# Designing a nanobody against L-threonylcarbamoyladenylate synthase

How does a binder grip a surface that mixes negative charge with greasy side chains? At this site on bacterial L-threonylcarbamoyladenylate synthase, an acidic helical stretch lies beside a strand near the N-terminus. Covering the hydrophobic residues there also risks cutting nearby carboxylates and backbone groups off from water.

The target sequence is: MSAGQVWECADGANRETAVGGAVAAMRRGGLVILPTENSYVVATDAFSLRGTALLRRAKMVPESTPLGLLVASPVVVSGVAARVPRVAKKLMEAFWPGLLTVLLRPQSTLAWDHPKRAPLAVRMPLHPFTLAVCARLGPIAASTATIAGGDAPRTIEEALEALGDDVSGACDVGALGERSWSAQEDPELSSTIVDARFTEVSIAREGAVAAERVQEVLRRLEQGTGDTVATVEQAPSDPVAQAPPSPASDQE

The starting nanobody is: QVQLQESGGGLVQAGGSLRLSCAASGHTSSIKIMGWFRQAPGKEREFVGAIFAKFNYASYADSVKDRFTISRDNAKNTVYLEMNNLKPEDTAVYYCAAQLRLRPGRPDPEPYNYWGQGTQVTVSS

Co-folded model of the target and the binder:
Amino acid sequence: MSAGQVWECADGANRETAVGGAVAAMRRGGLVILPTENSYVVATDAFSLRGTALLRRAKMVPESTPLGLLVASPVVVSGVAARVPRVAKKLMEAFWPGLLTVLLRPQSTLAWDHPKRAPLAVRMPLHPFTLAVCARLGPIAASTATIAGGDAPRTIEEALEALGDDVSGACDVGALGERSWSAQEDPELSSTIVDARFTEVSIAREGAVAAERVQEVLRRLEQGTGDTVATVEQAPSDPVAQAPPSPASDQE
Amino acid sequence: QVQLQESGGGLVQAGGSLRLSCAASGHTSSIKIMGWFRQAPGKEREFVGAIFAKFNYASYADSVKDRFTISRDNAKNTVYLEMNNLKPEDTAVYYCAAQLRLRPGRPDPEPYNYWGQGTQVTVSS
């Protein structure tokens, strides 16, 4: 059993050292537990084949499972997505950094293991620690720091109990999800997911950003161009539902 | 297949210090978490603190934070509970417990699988 490291970063005193340690671990193809607005995620370099394979194994998900990305800024998205529609740019402007995830088509020419036919889920996190990691490393593949279907960890102890044996390090910022980072986002909810892969934009999951706020942004865009208004998609009913390889259930 | 033995308990004056030991034997490489619990007469067993073996990282109950320290000696498979500034309210039987590595994807029906027999700590005023 290789030793792991926990960086204590709640008061910000050693933030730069902790960011450097997390980045170094992920550059070596390791997994690191990182804070987001409402929960801890397990993350690795999006372009590390070793790291993304380890992440899928830790999550107990198939090797073909698409992994969500965290990015440092909207401009990075054009490097990982085949196209960034104007509607997606407007949503990023309105809600990023924050708890809005956009589904896009993946770039076809990248040397990574993201499935070519699966959606690419992308979000710019608000948490300053994880933003700093993304800024130094580039895009990171991330998922809730528990097995698929488990409760999202709110403390480092919960994350370590779930995935501690699988990670090289963990960044402890204390309890998460007790304070709103934005007056307009519920910190107890997962990100809202908007599917922007198609001409018609739809809301695949209503979460921390209310569907009405998303629709207002789309209406303002439509008033300028005449584009269609997004529809809110409901979760499939159990009798006909298939378990799609969707990042929505594991995106945080 | 893990056995735990506490030692180091005794009588101590309020404000004093005491160090408990928990020696582990058997399949000790399977231990994920080593925990300390205590039970005062007529009360339920309560969590004191725990150490994650891989990370040498300890967490504590609020009531003992800043007074108690958990440390580990890997060579001896021993975990220590250093108790400082002891209060009469700390009087209890102290238990060492271990959580072994769980298989991923399984429910966790019992977080601590192995327990020691306990050691008495009595803090007099």

Residues are numbered sequentially along each chain, without an antibody numbering scheme. All structures and binding effects here are a prediction model's best guesses, not measurements.

At the start, the binder's CDR2 loop supplies most contacts, through F52, K54, F55, Y57 and S59. K32 in CDR1 and R101 and P104 in CDR3 add the rest. Each trial mutates the working design, meaning the best so far, and is compared with it.

1. Is the K32Y/R101N variant predicted to bind more tightly than the working design? No, far less tightly. Binder K32 lies against target E161 and hydrogen-bonds to its backbone, while binder R101 touches target M1 and forms a salt bridge with D165. The variant has no reliable pose. Removing two positive charges beside an acidic helix plausibly hurts, but their effects cannot be separated.

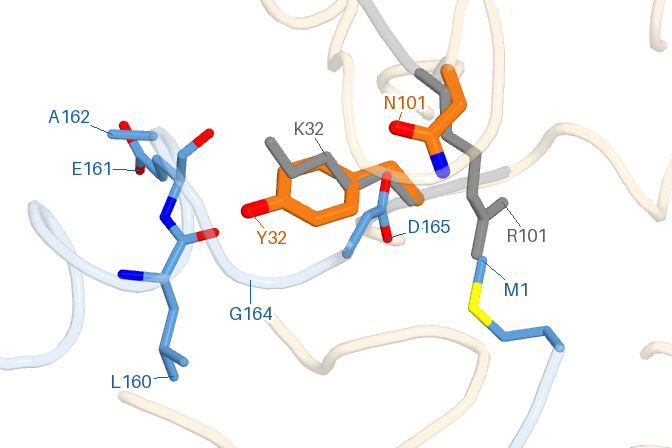
K32Y/R101N overlaid on the earlier pose near target M1, E161 and D165, with old side chains gray, new ones orange and target residues blue. Only one of the repeated predictions is pictured each time, with dashes for its possible hydrogen bonds; the text goes by what most predictions agree on, which may be fewer bonds.

2. Does R101D gain or lose predicted affinity? It loses affinity. This CDR3 mutation puts a negative charge where the binder pairs with target D165, and the model no longer places the nanobody with confidence. Repulsion between the carboxylates is a likely cause.

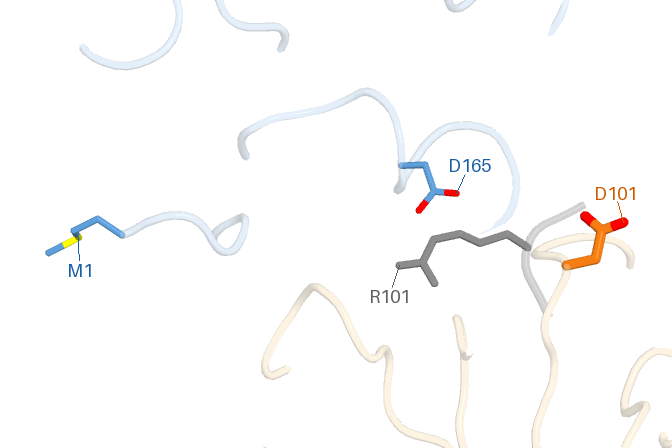
R101D beside target M1 and D165.

3. Would I33R/K54T be a stronger or weaker candidate in the model? Much weaker, it seems. Binder I33, in CDR1, only grazes target E161. Binder K54 does far more: it lies along target M1 to G4, pairs backbone to backbone with G4, and hydrogen-bonds to the backbone of G164, D165 and V167. No dependable pose survives. Threonine is probably too short to span these partners, though the new arginine may also interfere.

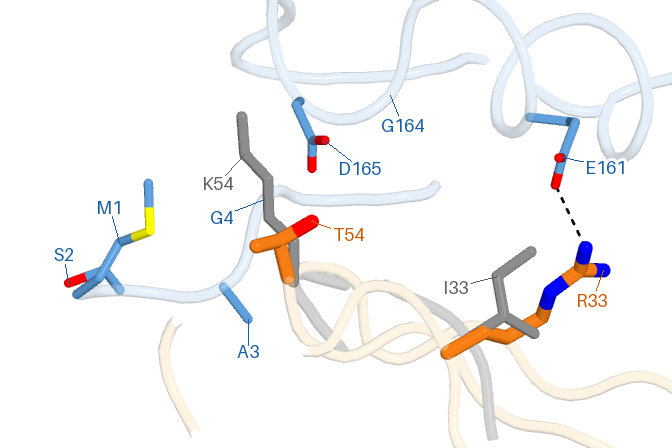
I33R/K54T with target M1 to G4, E161, G164 and D165.

4. Consider Y57K: does it raise, lower or preserve predicted binding? It lowers it sharply. Binder Y57 rests on target V6, I156, E157 and L160 and hydrogen-bonds to E157 and D172. With lysine, the placement becomes uncertain. A positive charge looks attractive here, but a flexible chain presumably cannot replace a ring that covers hydrophobic residues and holds a hydroxyl toward the acids.

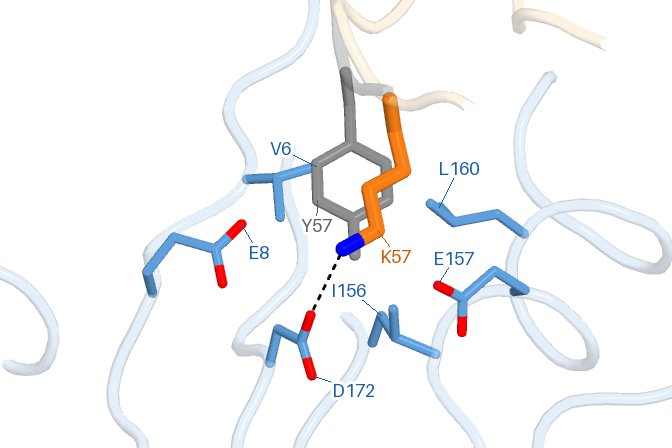
Y57K among target V6, I156, E157, L160 and D172.

5. Is F55Y expected to bind more tightly? No, far less tightly. Binder F55 nestles between strand and helix, against target G4, Q5, V6, L160, G164 and V167. Adding just a hydroxyl leaves the model without a convincing complex, suggesting a snug, nonpolar pocket with little room for a polar tip.

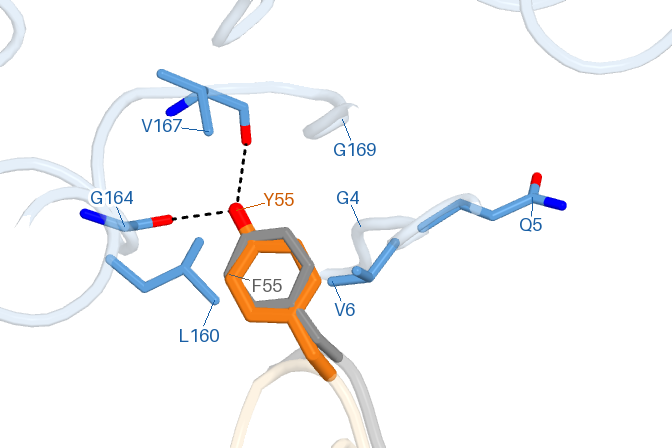
F55Y among target G4, Q5, V6, L160, G164 and V167.

6. Does K32H/Y57W gain or lose modelled affinity? It loses a great deal. Histidine is shorter and usually less charged than the binder lysine that meets target E161. Tryptophan stays aromatic but is bulkier than tyrosine and lacks its hydroxyl for target E157 and D172. The pose is unresolved, and either mutation could be responsible.

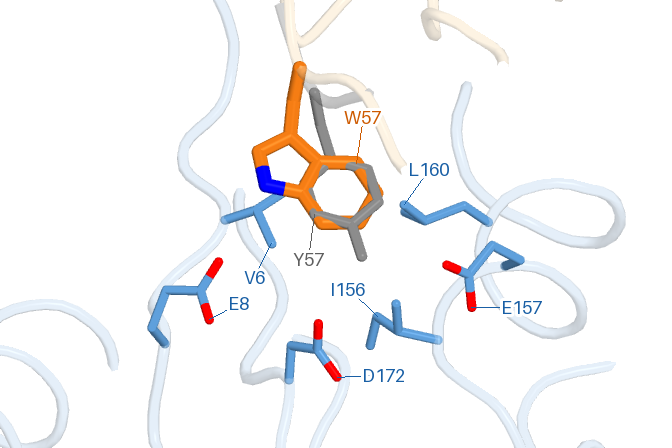
Y57W near target V6, I156, E157, L160 and D172.

7. Would Y57G make a stronger or weaker predicted binder? A far weaker one. Glycine removes the side chain that covers target V6, I156 and L160 and bonds to E157 and D172, and no trustworthy pose emerges. Together with Y57K, this suggests that the tyrosine itself is an anchor.

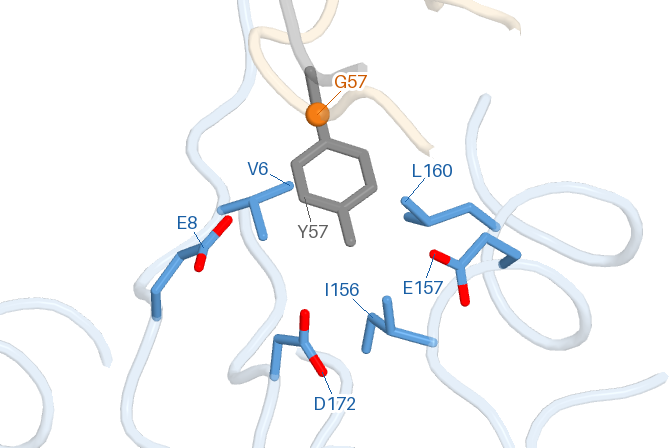
Y57G overlaid on the earlier pose near target V6, I156, E157, L160 and D172.

8. Take K54F: does it raise, lower or preserve computed binding? It lowers it greatly, and the model finds no settled arrangement. Binder K54 reaches the backbone of target G164, D165 and V167, where a helix ends and exposed carbonyls typically welcome a positive charge. Phenylalanine offers bulk but neither charge nor a side-chain hydrogen-bond donor, which probably explains the loss.

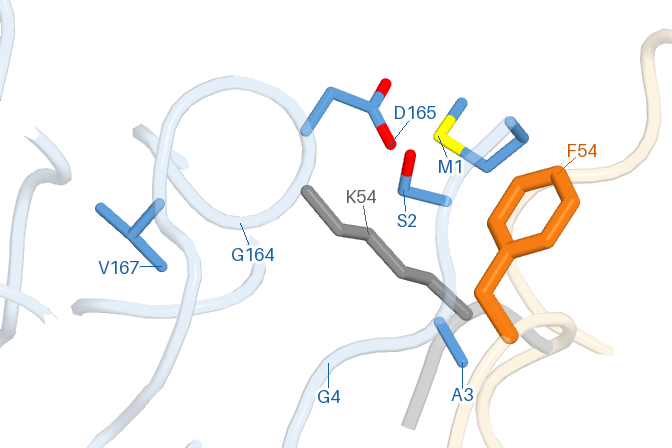
K54F overlaid on the earlier pose near target M1 to G4, G164, D165 and V167.

9. Is F55P/P104M predicted to bind more tightly? No, much less tightly. The binder gives up the ring between target V6, L160 and V167, along with the CDR3 proline that touches target M60. No clear pose remains. Proline at 55 would probably underfill the pocket and could distort CDR2, although P104M may share the blame.

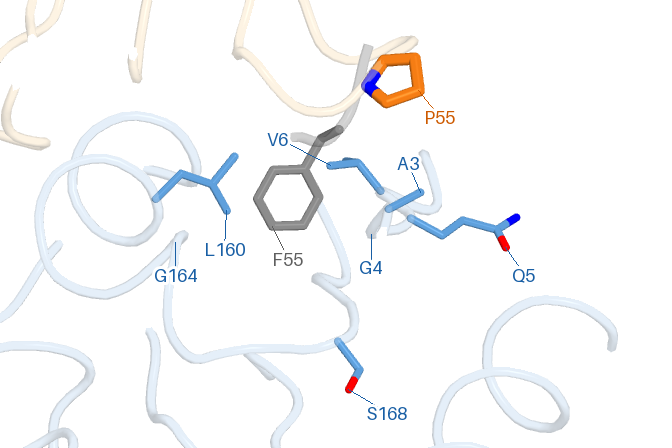
F55P overlaid on the earlier pose near target G4, V6, L160 and G164.

10. Does A53L/R101H gain or lose predicted affinity? It gains affinity and becomes the working design. Binder position 53, in CDR2, has no consistent target contact before or after, and H101 gives up the arginine's contacts with target M1 and D165. Meanwhile, binder K32 leaves target E161 and forms its own salt bridge with D165. That acid thus keeps a partner, perhaps a better placed one, but neither mutation can be credited alone.

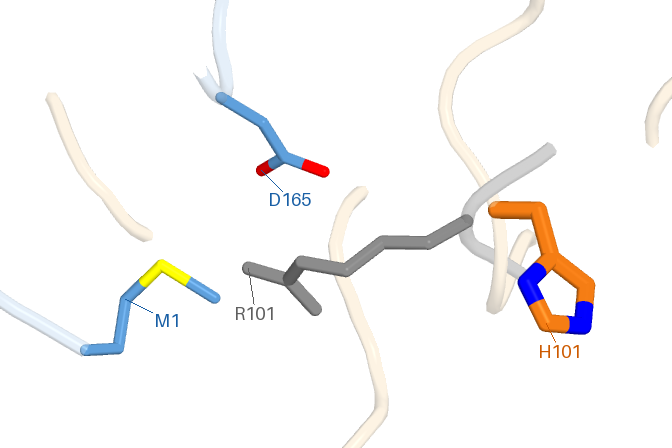
R101H with target M1 and D165.

11. Would F52L be a stronger or weaker candidate in the model? Far weaker, it seems. Binder F52 lies across target E157, L160 and E161, whereas leucine reaches only L160. The broad ring apparently covers the glutamates' carbon stems as well, so hydrophobicity alone seems insufficient.

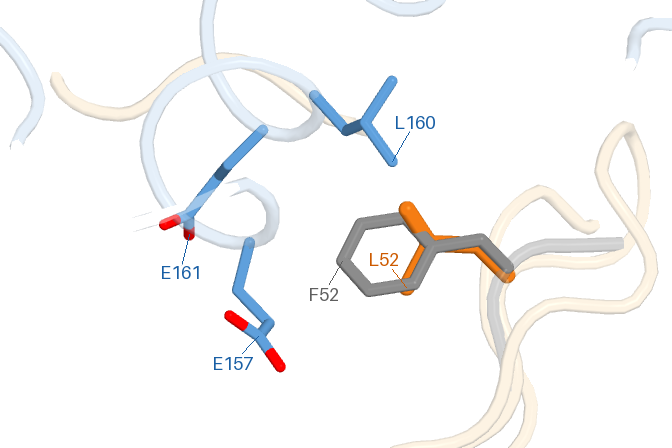
F52L against target E157, L160 and E161.

12. Consider H101R/N113D: does it raise, lower or preserve predicted binding? It raises it, and both mutations are carried forward. Neither CDR3 position holds a steady contact with the target, so the restored arginine does not recover its original salt bridge. Instead, binder R106 gains one with target E161. The pair may influence how the loop sits, but that is an inference.

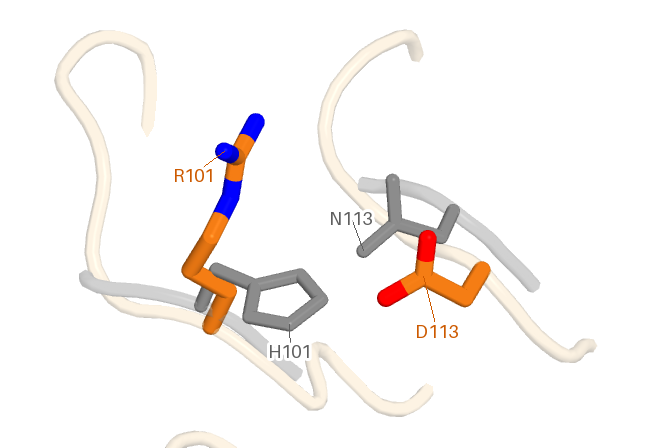
H101R/N113D, with no target residue close enough to be drawn.

13. Is K54Y/F55Y expected to bind more tightly? No, far less tightly, and the pose becomes unreliable. The binder loses the lysine that bonds to the backbone of target G164, D165 and V167, and adds a hydroxyl beside target V6 and L160. This agrees with the separate K54F and F55Y trials, without isolating K54Y.

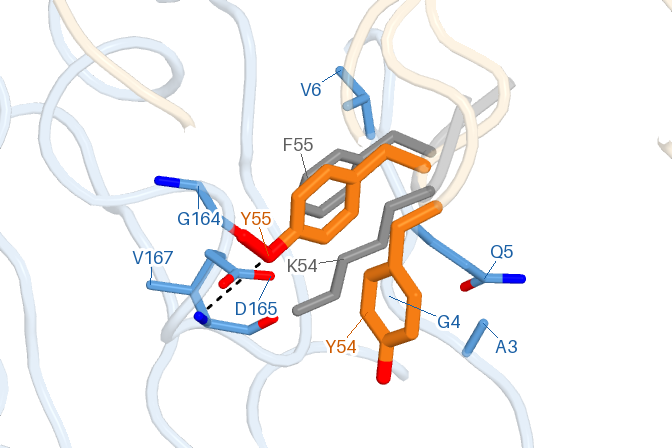
K54Y/F55Y near target G4, V6, G164, D165 and V167.

14. Does P107K gain or lose modelled affinity? It gains affinity and joins the working design. Binder P107, in CDR3, only brushes target E161, and the lysine makes no lasting contact, so the contacts do not explain the gain. Extra positive charge near the acidic helix, or a freer backbone, might help.

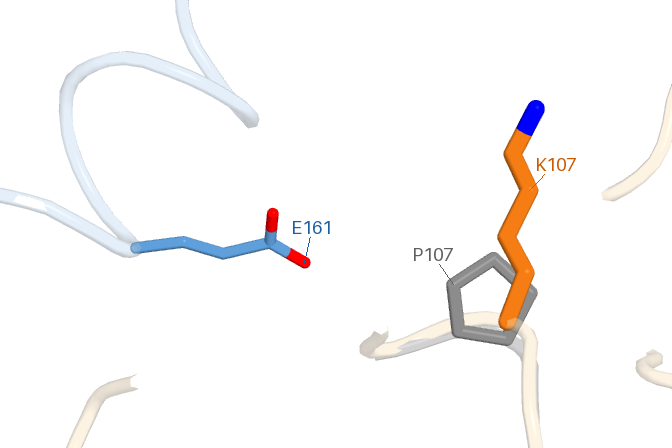
P107K near target E161.

15. Would Y57L/S59G make a stronger or weaker predicted binder? A far weaker one. Binder L57 merely skims target V6, I156 and L160 and loses the hydrogen bonds to E157 and D172. Binder G59 also drops the serine's contact with target E157. The result fits a need for tyrosine at 57, though the serine's share is unknown.

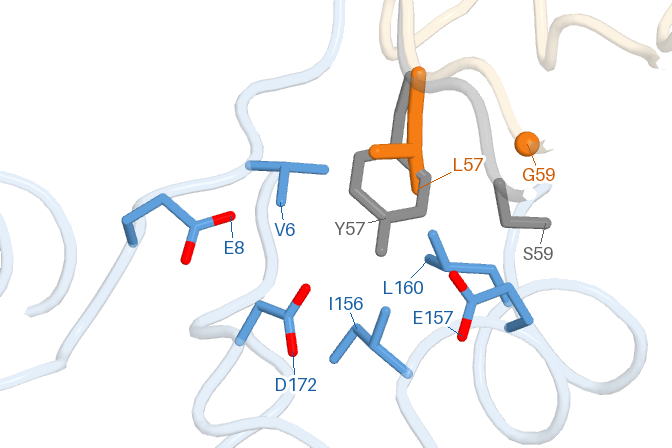
Y57L/S59G near target V6, I156, E157, L160 and D172.

The best design overall comes from trial 14 and differs from the start by A53L/P107K/N113D. Its sequence is: QVQLQESGGGLVQAGGSLRLSCAASGHTSSIKIMGWFRQAPGKEREFVGAIFLKFNYASYADSVKDRFTISRDNAKNTVYLEMNNLKPEDTAVYYCAAQLRLRPGRKDPEPYDYWGQGTQVTVSS

Its predicted binding is far better than the starting design's, and its interface is modelled with confidence. CDR2 retains its main contacts, and binder K32 pairs with target D165. In CDR3, L102 rests on target E161, G164 and D165, R103 bonds backbone to backbone with E161, and R106 lies against E157 and forms a salt bridge with E161.

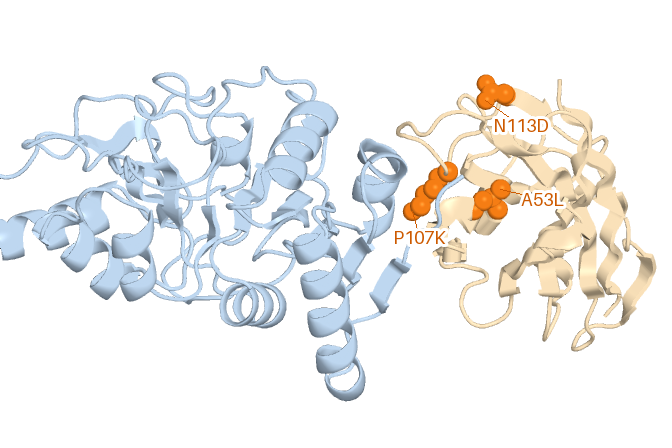
The final complex, with the target pale blue, the binder pale orange and side chains that differ from the start as orange spheres.

What does this target want from a binder? The predictions favor a closely fitted CDR2: F52 across the target helix, K54 reaching the backbone at its end, F55 in the pocket beside target V6, L160 and V167, and Y57 combining hydrophobic cover with hydrogen bonds to target E157 and D172. Around this core, they favor positive partners for target D165 and E161, here binder K32 and R106.

They argue against shrinking the aromatic anchors, adding a hydroxyl at binder position 55, replacing the lysine at 54 or placing an acid at 101. The predicted gains come from mutations without steady target contacts of their own, so the models favor preserving the core and varying the loop positions around it.